The target was a COX assembly mitochondrial protein from Ectocarpus, or possibly one domain of it. The binding site lay mostly on helices, with a short loop among them, and the binder was a nanobody.

Here is the target: MATLKDGGRNDRLSWSKRAEHRLREELKEIALKRCDDSVAKFAACAREKGMLVVFSCREQNALMNSCLNQHTNEESFDRYKFEREIELHRETQAAKSPSG

And here is the starting nanobody: QVQLVESGGGLVQAGDSLRLSCAASGRTFSIVIMAWFRQAPGKEREFVAAILWGSGSTYYADSVRGRFTISKDNAKNTVNLRMNSLKSEDTAIYYCAALVKDYDYDSEEDDDYDYWGQGTQVTVSS

Structure prediction before any mutation:
């Protein structure tokens, strides 16, 4: 469960370790979808070589990992956490709003 | 760290159907691809089918296209291989394999690992 914490100036949300693990899992799923083309190219190489072995498809593996790392690195994770803070804040505000 | 457990192998007649299952456990959110490979006596291990964990797109060896179907169950982290119209040349040990991108901060993280099950025997008698 995410909680607000006075850690940075205007970025005060502090995520529990359990919540961070869930957010990393969510980000991984997003990254897999964004990198599907490079994953597909690795799968095609593995199909042709008859092995699911990194050593046999090094170039395809390197391209796949580059894409996945680009979308799952700490900068991407920090950005994702911030986006989820905004969404959580918006949901909290909506729940308290008198609606017409 | 991913563990793979295959099940469903056995002895069947040519023309029969058989369903293999592979259950993944551990840090399964790190799975990128799951696949089936097989190895017949005296032959090299060969690719059978793969499924991309993100999109669900599937790939097949030419020798099994149209007869075998790979599918996944996201809720159970399970991959299935439905094998129809089995032939004697399908006789082999079938291995479940996973390509995993490890995000474990306590290890040498960012390394990819290919994990393999112990294999399950499929024997097709004519």
């Amino acid at each position: 469960m995410a909680t607000l914490k006075d850690g940075g100036r205007n970025d005060r949300l502090s995520w529990s370790k359990r919540a961070e693990h869930r957010l990393r899992e969510e980000l991984k799923e997003i990254a897999l979808k964004r990198c599907d083309d490079s994953v597909a190219k690795f799968a095609a190489c593995a199909r042709e070589k008859g092995m699911l072995v990194v050593f046999s498809c090094r170039e395809q593996n390197a391209l796949m990992n580059s894409c996945l790392n680009q979308h799952t690195n700490e900068e991407s994770f920090d950005r994702y956490k911030f986006e989820r803070e905004i969404e959580l804040h918006r949901e909290t505000q909506a729940a308290k709003s008198p609606s017409g | 760290q991913v563990q793979l457990v295959e099940s469903g192998g056995g002895l069947v007649q040519a023309g029969d159907s058989l369903r293999l299952s592979c259950a993944a456990s551990g840090r399964t959110f790190s799975i990128v691809i799951m696949a089936w490979f097989r190895q017949a006596p005296g032959k090299e291990r060969e690719f059978v089918a793969a499924i991309l964990w993100g999109s669900g797109s599937t790939y097949y060896a030419d020798s099994v296209r149209g007869r075998f179907t790979i599918s996944k169950d996201n809720a159970k982290n399970t991959v299935n291989l439905r094998m129809n119209s089995l032939k004697s040349e399908d006789t082999a040990i079938y291995y479940c394999a996973a390509l995993v991108k490890d995000y474990d901060y306590d290890s040498e993280e960012d390394d990819d690992y290919d994990y393999w099950g112990q294999g399950t025997q499929v024997t097709v008698s004519s």

Residues are numbered sequentially along each chain, without an antibody numbering scheme. Every structure and binding effect here was computed, and none is an experimental finding.

## Trial 1: A97->V

Predicted affinity for the A97->V variant went up sharply. At the base of the binder's CDR3, alanine had only grazed the target's loop residue L52, whereas valine nestled against it. Its two extra methyl groups probably filled a hydrophobic gap. The edit was carried forward.

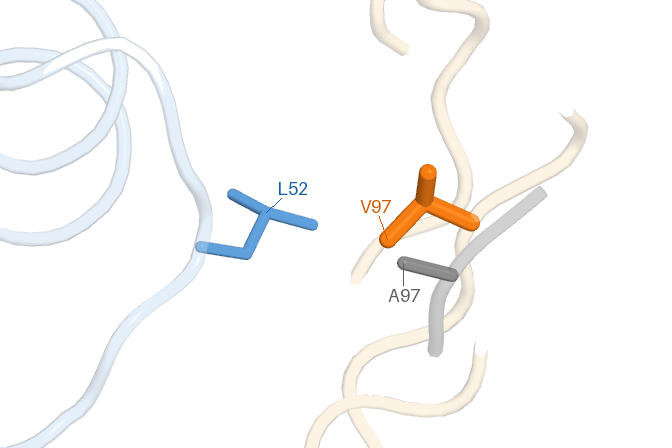
A97->V beside target L52, with the old side chain gray, the new one orange and target residues blue. In every panel, a dashed line is a polar contact in that particular model; some don't hold up in repeat predictions, and the text doesn't count them.

## Trial 2: K101->Q

With K101->Q in CDR3, modelled affinity fell. Lysine had hydrogen-bonded to target N65 and N69 and lain against L68. Glutamine kept N69 and L68 but traded N65 for bonds to K28 and T72, while binder Y103 lost its hold on those same two residues. The new bonds apparently did not repay that rearrangement, and lysine stayed.

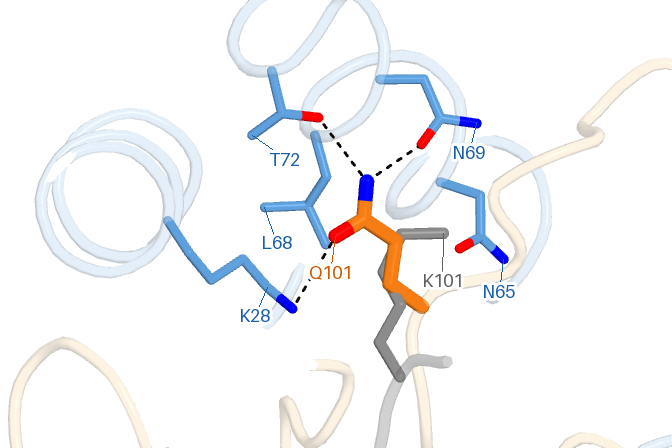
K101->Q with target K28, N65, L68, N69 and T72.

## Trial 3: F29->Y + G54->D

Swapping in F29->Y + G54->D left a much weaker predicted binder, with no reliable placement on the target. In CDR1, F29 had rested against target H21 and E25, and in CDR2, G54 had skimmed target L32 and K33. Either the added hydroxyl or the new charged side chain may have fitted poorly. Both were dropped.

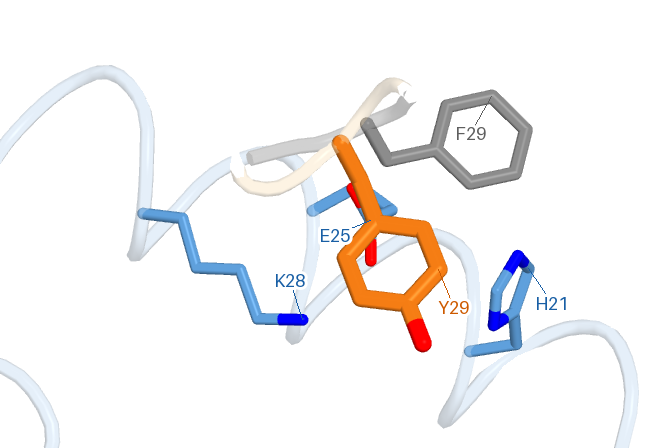
F29->Y near target H21, E25 and K28, with the variant laid onto the earlier design's pose.

## Trial 4: S55->D + D114->G

Taken together, S55->D + D114->G appeared to disfavor binding strongly, and the model found no convincing complex. S55 in CDR2 had hydrogen-bonded to target D36, so an aspartate there would plausibly be repelled. Glycine also removed the CDR3 side chain that had touched target L52. The two effects could not be separated, and neither edit was kept.

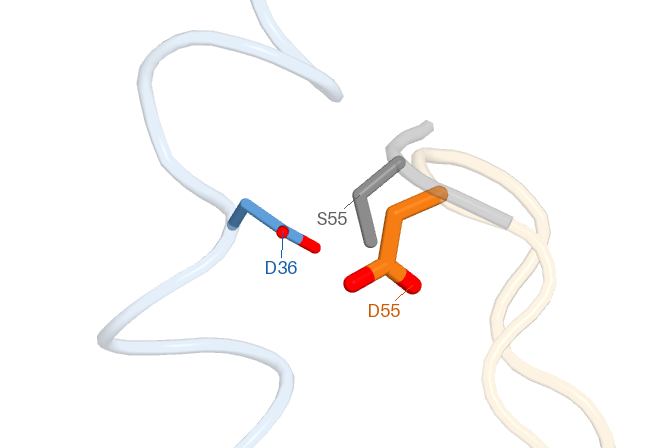
S55->D with target D36.

## Trial 5: G54->V

With G54->V introduced, computed affinity fell steeply, and the binder's position became uncertain. Glycine had lain just within reach of target L32 and K33. Together with the earlier aspartate, this suggested that the CDR2 position had little room for a side chain, or needed a backbone shape that glycine adopts easily. Glycine stayed.

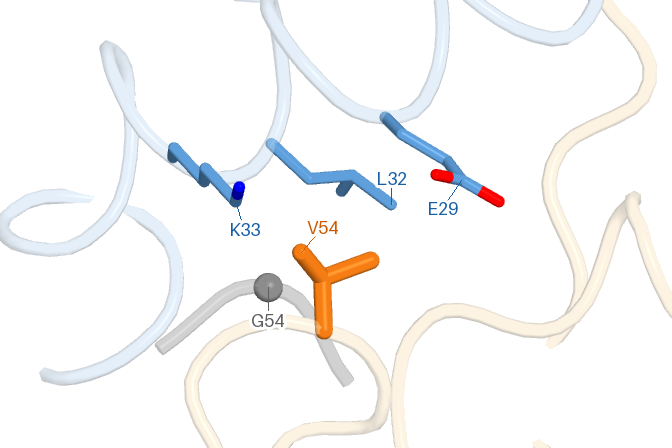
G54->V with target E29, L32 and K33.

## Trial 6: D114->Y

Predicted affinity for the D114->Y variant stayed about the same. This CDR3 position exchanged contact with target L52 for F42 and V53, while binder R45 replaced binder F37 against target M51. The ring seemed to redistribute the packing without improving it, so the edit was not adopted.

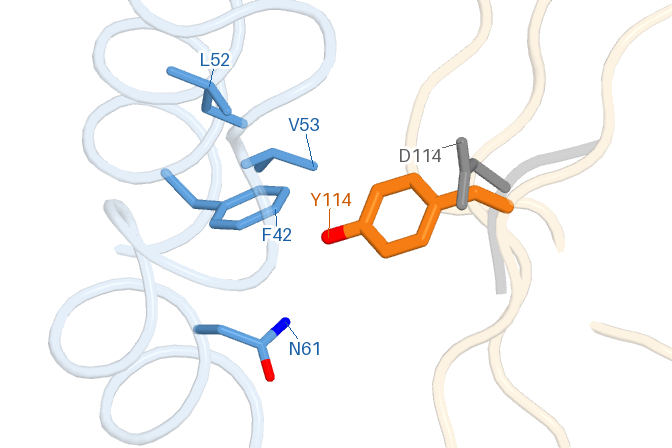
D114->Y with target F42, L52, V53 and N61.

## Trial 7: I33->L + V97->R

The binder was modified through I33->L + V97->R, and its expected affinity plunged, leaving no trustworthy pose. I33 in CDR1 had sat among target V39, F42, A43 and L52, and binder V97 had also met L52. Arginine may have forced a long, charged side chain into this oily patch, though leucine's different branching could also have mattered. Both were discarded.

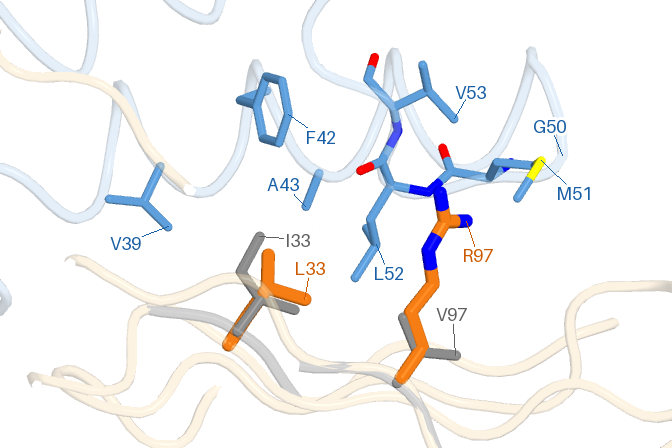
I33->L + V97->R near target V39, F42, A43 and G50 through V53, with the variant laid onto the earlier design's pose.

## Trial 8: L52->M

Swapping in L52->M, in CDR2, left a far weaker predicted binder that could not be placed with confidence. The binder's leucine had covered target V39 and A40. Methionine is also hydrophobic, but longer and more flexible, so leucine's compact shape was probably important. It was retained.

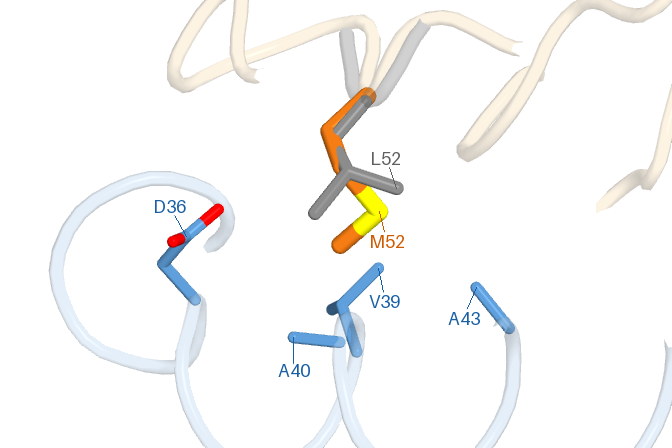
Binder L52->M near target D36, V39, A40 and A43, with the variant laid onto the earlier design's pose.

## Trial 9: Y103->I

Taken on its own, Y103->I appeared to disfavor binding in the model. Both side chains at this CDR3 position leaned on target K28 and T72, so the contacts did not explain the loss. Perhaps a flat ring covered the target's lysine better. Tyrosine stayed.

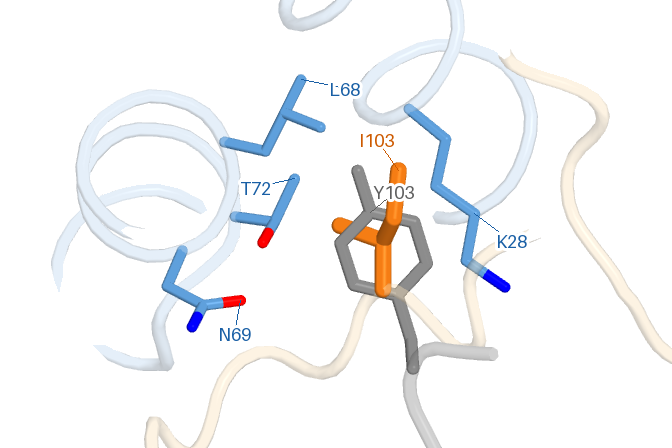
Y103->I with target K28, L68, N69 and T72.

## Trial 10: I33->L + L99->R

With I33->L + L99->R introduced, predicted affinity fell. Binder I33 and the CDR3 residue L99 had both touched target F42. The nanobody now took a different pose, with its L33 against target F82 and its R99 in a salt bridge with target E85. The pair apparently suited the original hydrophobic patch poorly, and was set aside.

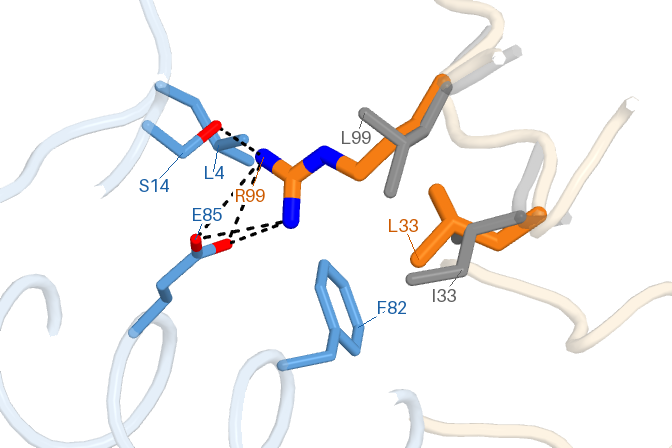
I33->L + L99->R with target L4, S14, F82 and E85, the old binder laid onto the new pose.

## Trial 11: T28->H + D112->I

Predicted affinity for the T28->H + D112->I variant went up. Position 28 in CDR1 made no lasting contact with either side chain. In CDR3, isoleucine gave up aspartate's hydrogen bonds to target N61 and N65 and settled against M64 and N65. Removing a charge beside the target's methionine may have helped, although neither edit was tested alone. This became the best design so far.

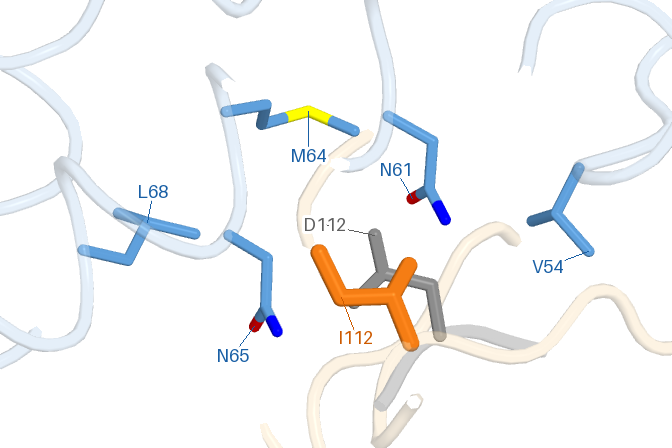
D112->I with target V54, N61, M64, N65 and L68.

## Trial 12: Y59->D + Y105->I

The binder was modified through Y59->D + Y105->I, and its modelled affinity rose. In CDR2, Y59 had only brushed target A40, A43 and R47, whereas aspartate formed a salt bridge with R47. In CDR3, position 105 lost its faint contact with target R24 and E74.

The pose also shifted. Binder L99 gained target M51 and V53, and binder I112 gained F42. Meanwhile binder F37 and V97 left target L52, and binder V32 left V39. The salt bridge was a plausible contributor, but could not be separated from the other changes. Both edits were carried forward.

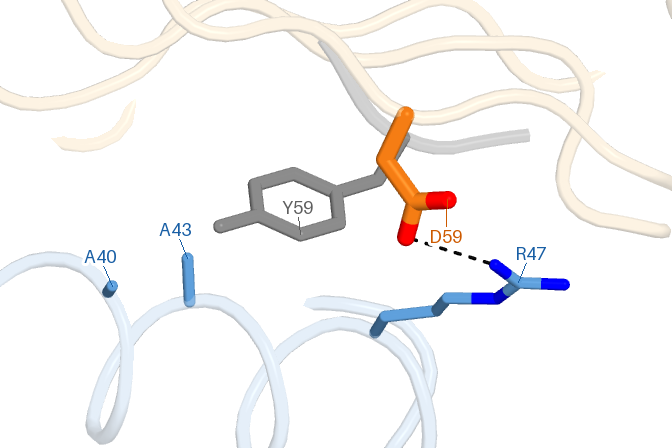
Y59->D with target A40, A43 and R47.

## Trial 13: A35->G + D111->E

Swapping in A35->G + D111->E left a weaker predicted binder. Glycine in CDR1 lost alanine's light touch on target M51. In CDR3, D111 had rested on target N65, while the longer glutamate merely grazed N61 and N65. Either loosening may have outweighed the contacts gained elsewhere, and the pair was dropped.

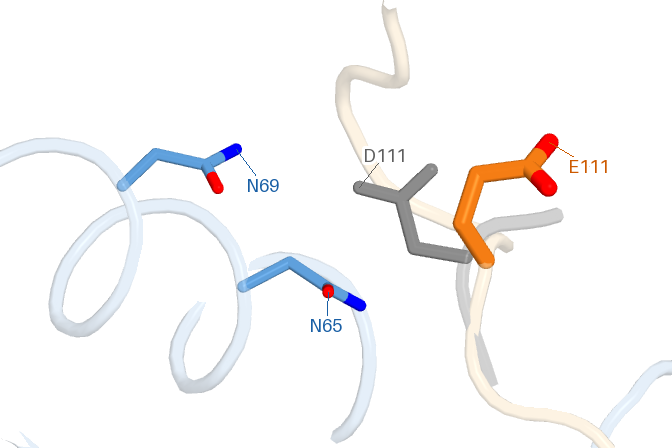
D111->E with target N65 and N69.

## Trial 14: L52->Y + Y103->L

Taken together, L52->Y + Y103->L appeared to disfavor binding heavily, and no dependable complex was predicted. Tyrosine probably crowded the spot where the binder's leucine had met target V39 and A40, while position 103 again lost its ring beside target K28 and T72. Both positions had resisted change before, so either could have been responsible. Neither edit was kept.

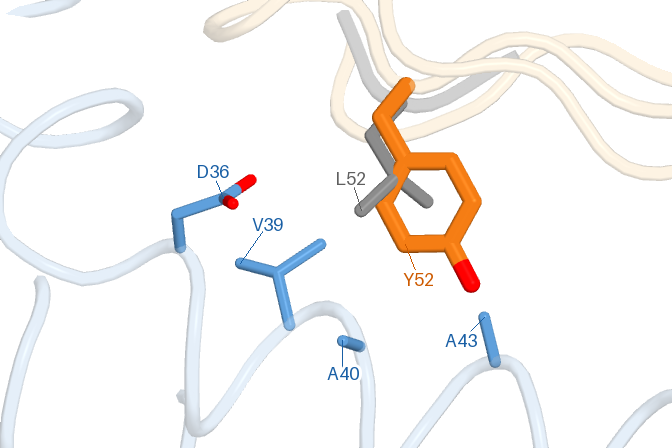
Binder L52->Y with target D36, V39, A40 and A43.

## Trial 15: I33->Y

With I33->Y introduced, computed affinity held roughly steady. Tyrosine kept isoleucine's contact with target A43 but lost F42, and binder L99 moved from target M51 and V53 toward M64. The interface seemed to accommodate the ring by rearranging, with no net benefit, so isoleucine stayed.

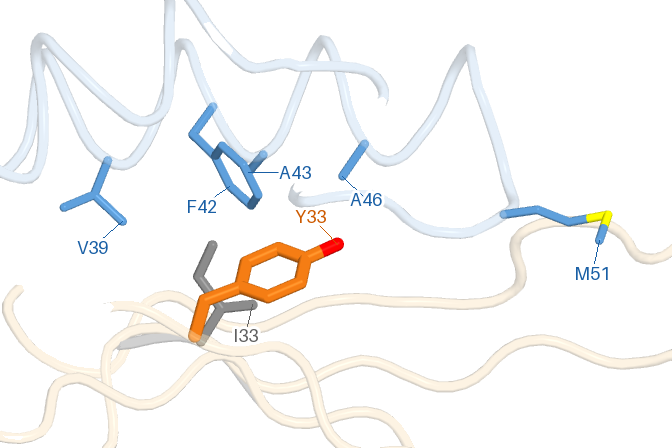
I33->Y with target V39, F42, A43, A46 and M51.

## Trial 16: E109->N + I112->Q

Predicted affinity for the E109->N + I112->Q variant stayed about the same. In CDR3, position 109 lost a backbone hydrogen bond to target N61. Glutamine at 112 gave up packing against target F42 and M64 but hydrogen-bonded to N61 and N65. Polar bonds seemed able to stand in for hydrophobic contact here, at least in this pairing. The best design so far remained in place.

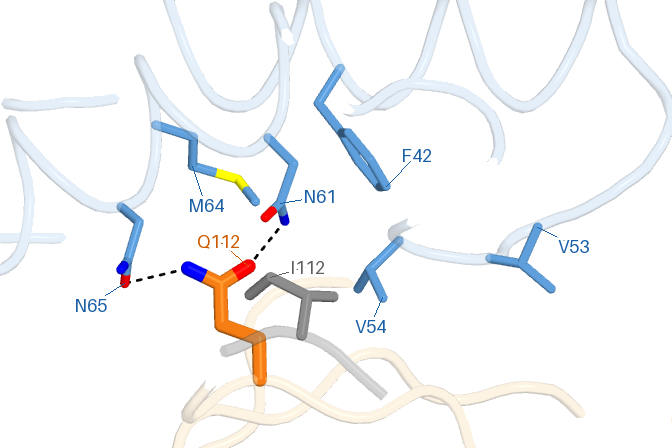
I112->Q with target F42, V53, V54, N61, M64 and N65.

## What the target asked of a binder

The best design overall came from trial 12 and carried T28->H + Y59->D + A97->V + Y105->I + D112->I. It was predicted to bind far better than the starting nanobody, through a confidently modelled interface.

Here is its sequence: QVQLVESGGGLVQAGDSLRLSCAASGRHFSIVIMAWFRQAPGKEREFVAAILWGSGSTDYADSVRGRFTISKDNAKNTVNLRMNSLKSEDTAIYYCVALVKDYDIDSEEDDIYDYWGQGTQVTVSS

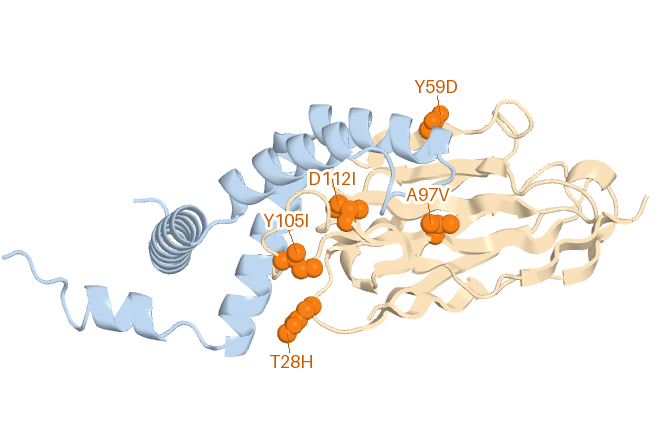
The final complex, with the target pale blue, the binder pale orange and side chains that differ from the start as orange spheres.

The predictions favored hydrophobic side chains over the target's oily patch. In the final design, binder V97 met target M51, binder L99 covered F42, M51 and V53, and binder I33 touched F42 and A43, with framework F37 against the target's loop. Valine at 97 was the only gain traced to a single edit. Binder position 52 did best with leucine against target V39 and A40.

Around that patch, the predictions favored glycine at binder position 54, serine at 55 facing target D36, and aspartate at 59 facing target R47. In CDR3, they favored lysine at 101 for target N65 and N69, and tyrosine at 103 for target K28 and T72. Position 112 did well with an uncharged side chain, either isoleucine or glutamine, though each arrived with a second edit.

The changes to avoid, by these predictions, were adding a side chain at binder position 54, replacing leucine at 52 with something longer or bulkier, and removing the lysine at 101 or the ring at 103. On the less certain evidence of paired edits, the predictions also argued against an acid facing target D36 and against arginine in the hydrophobic patch.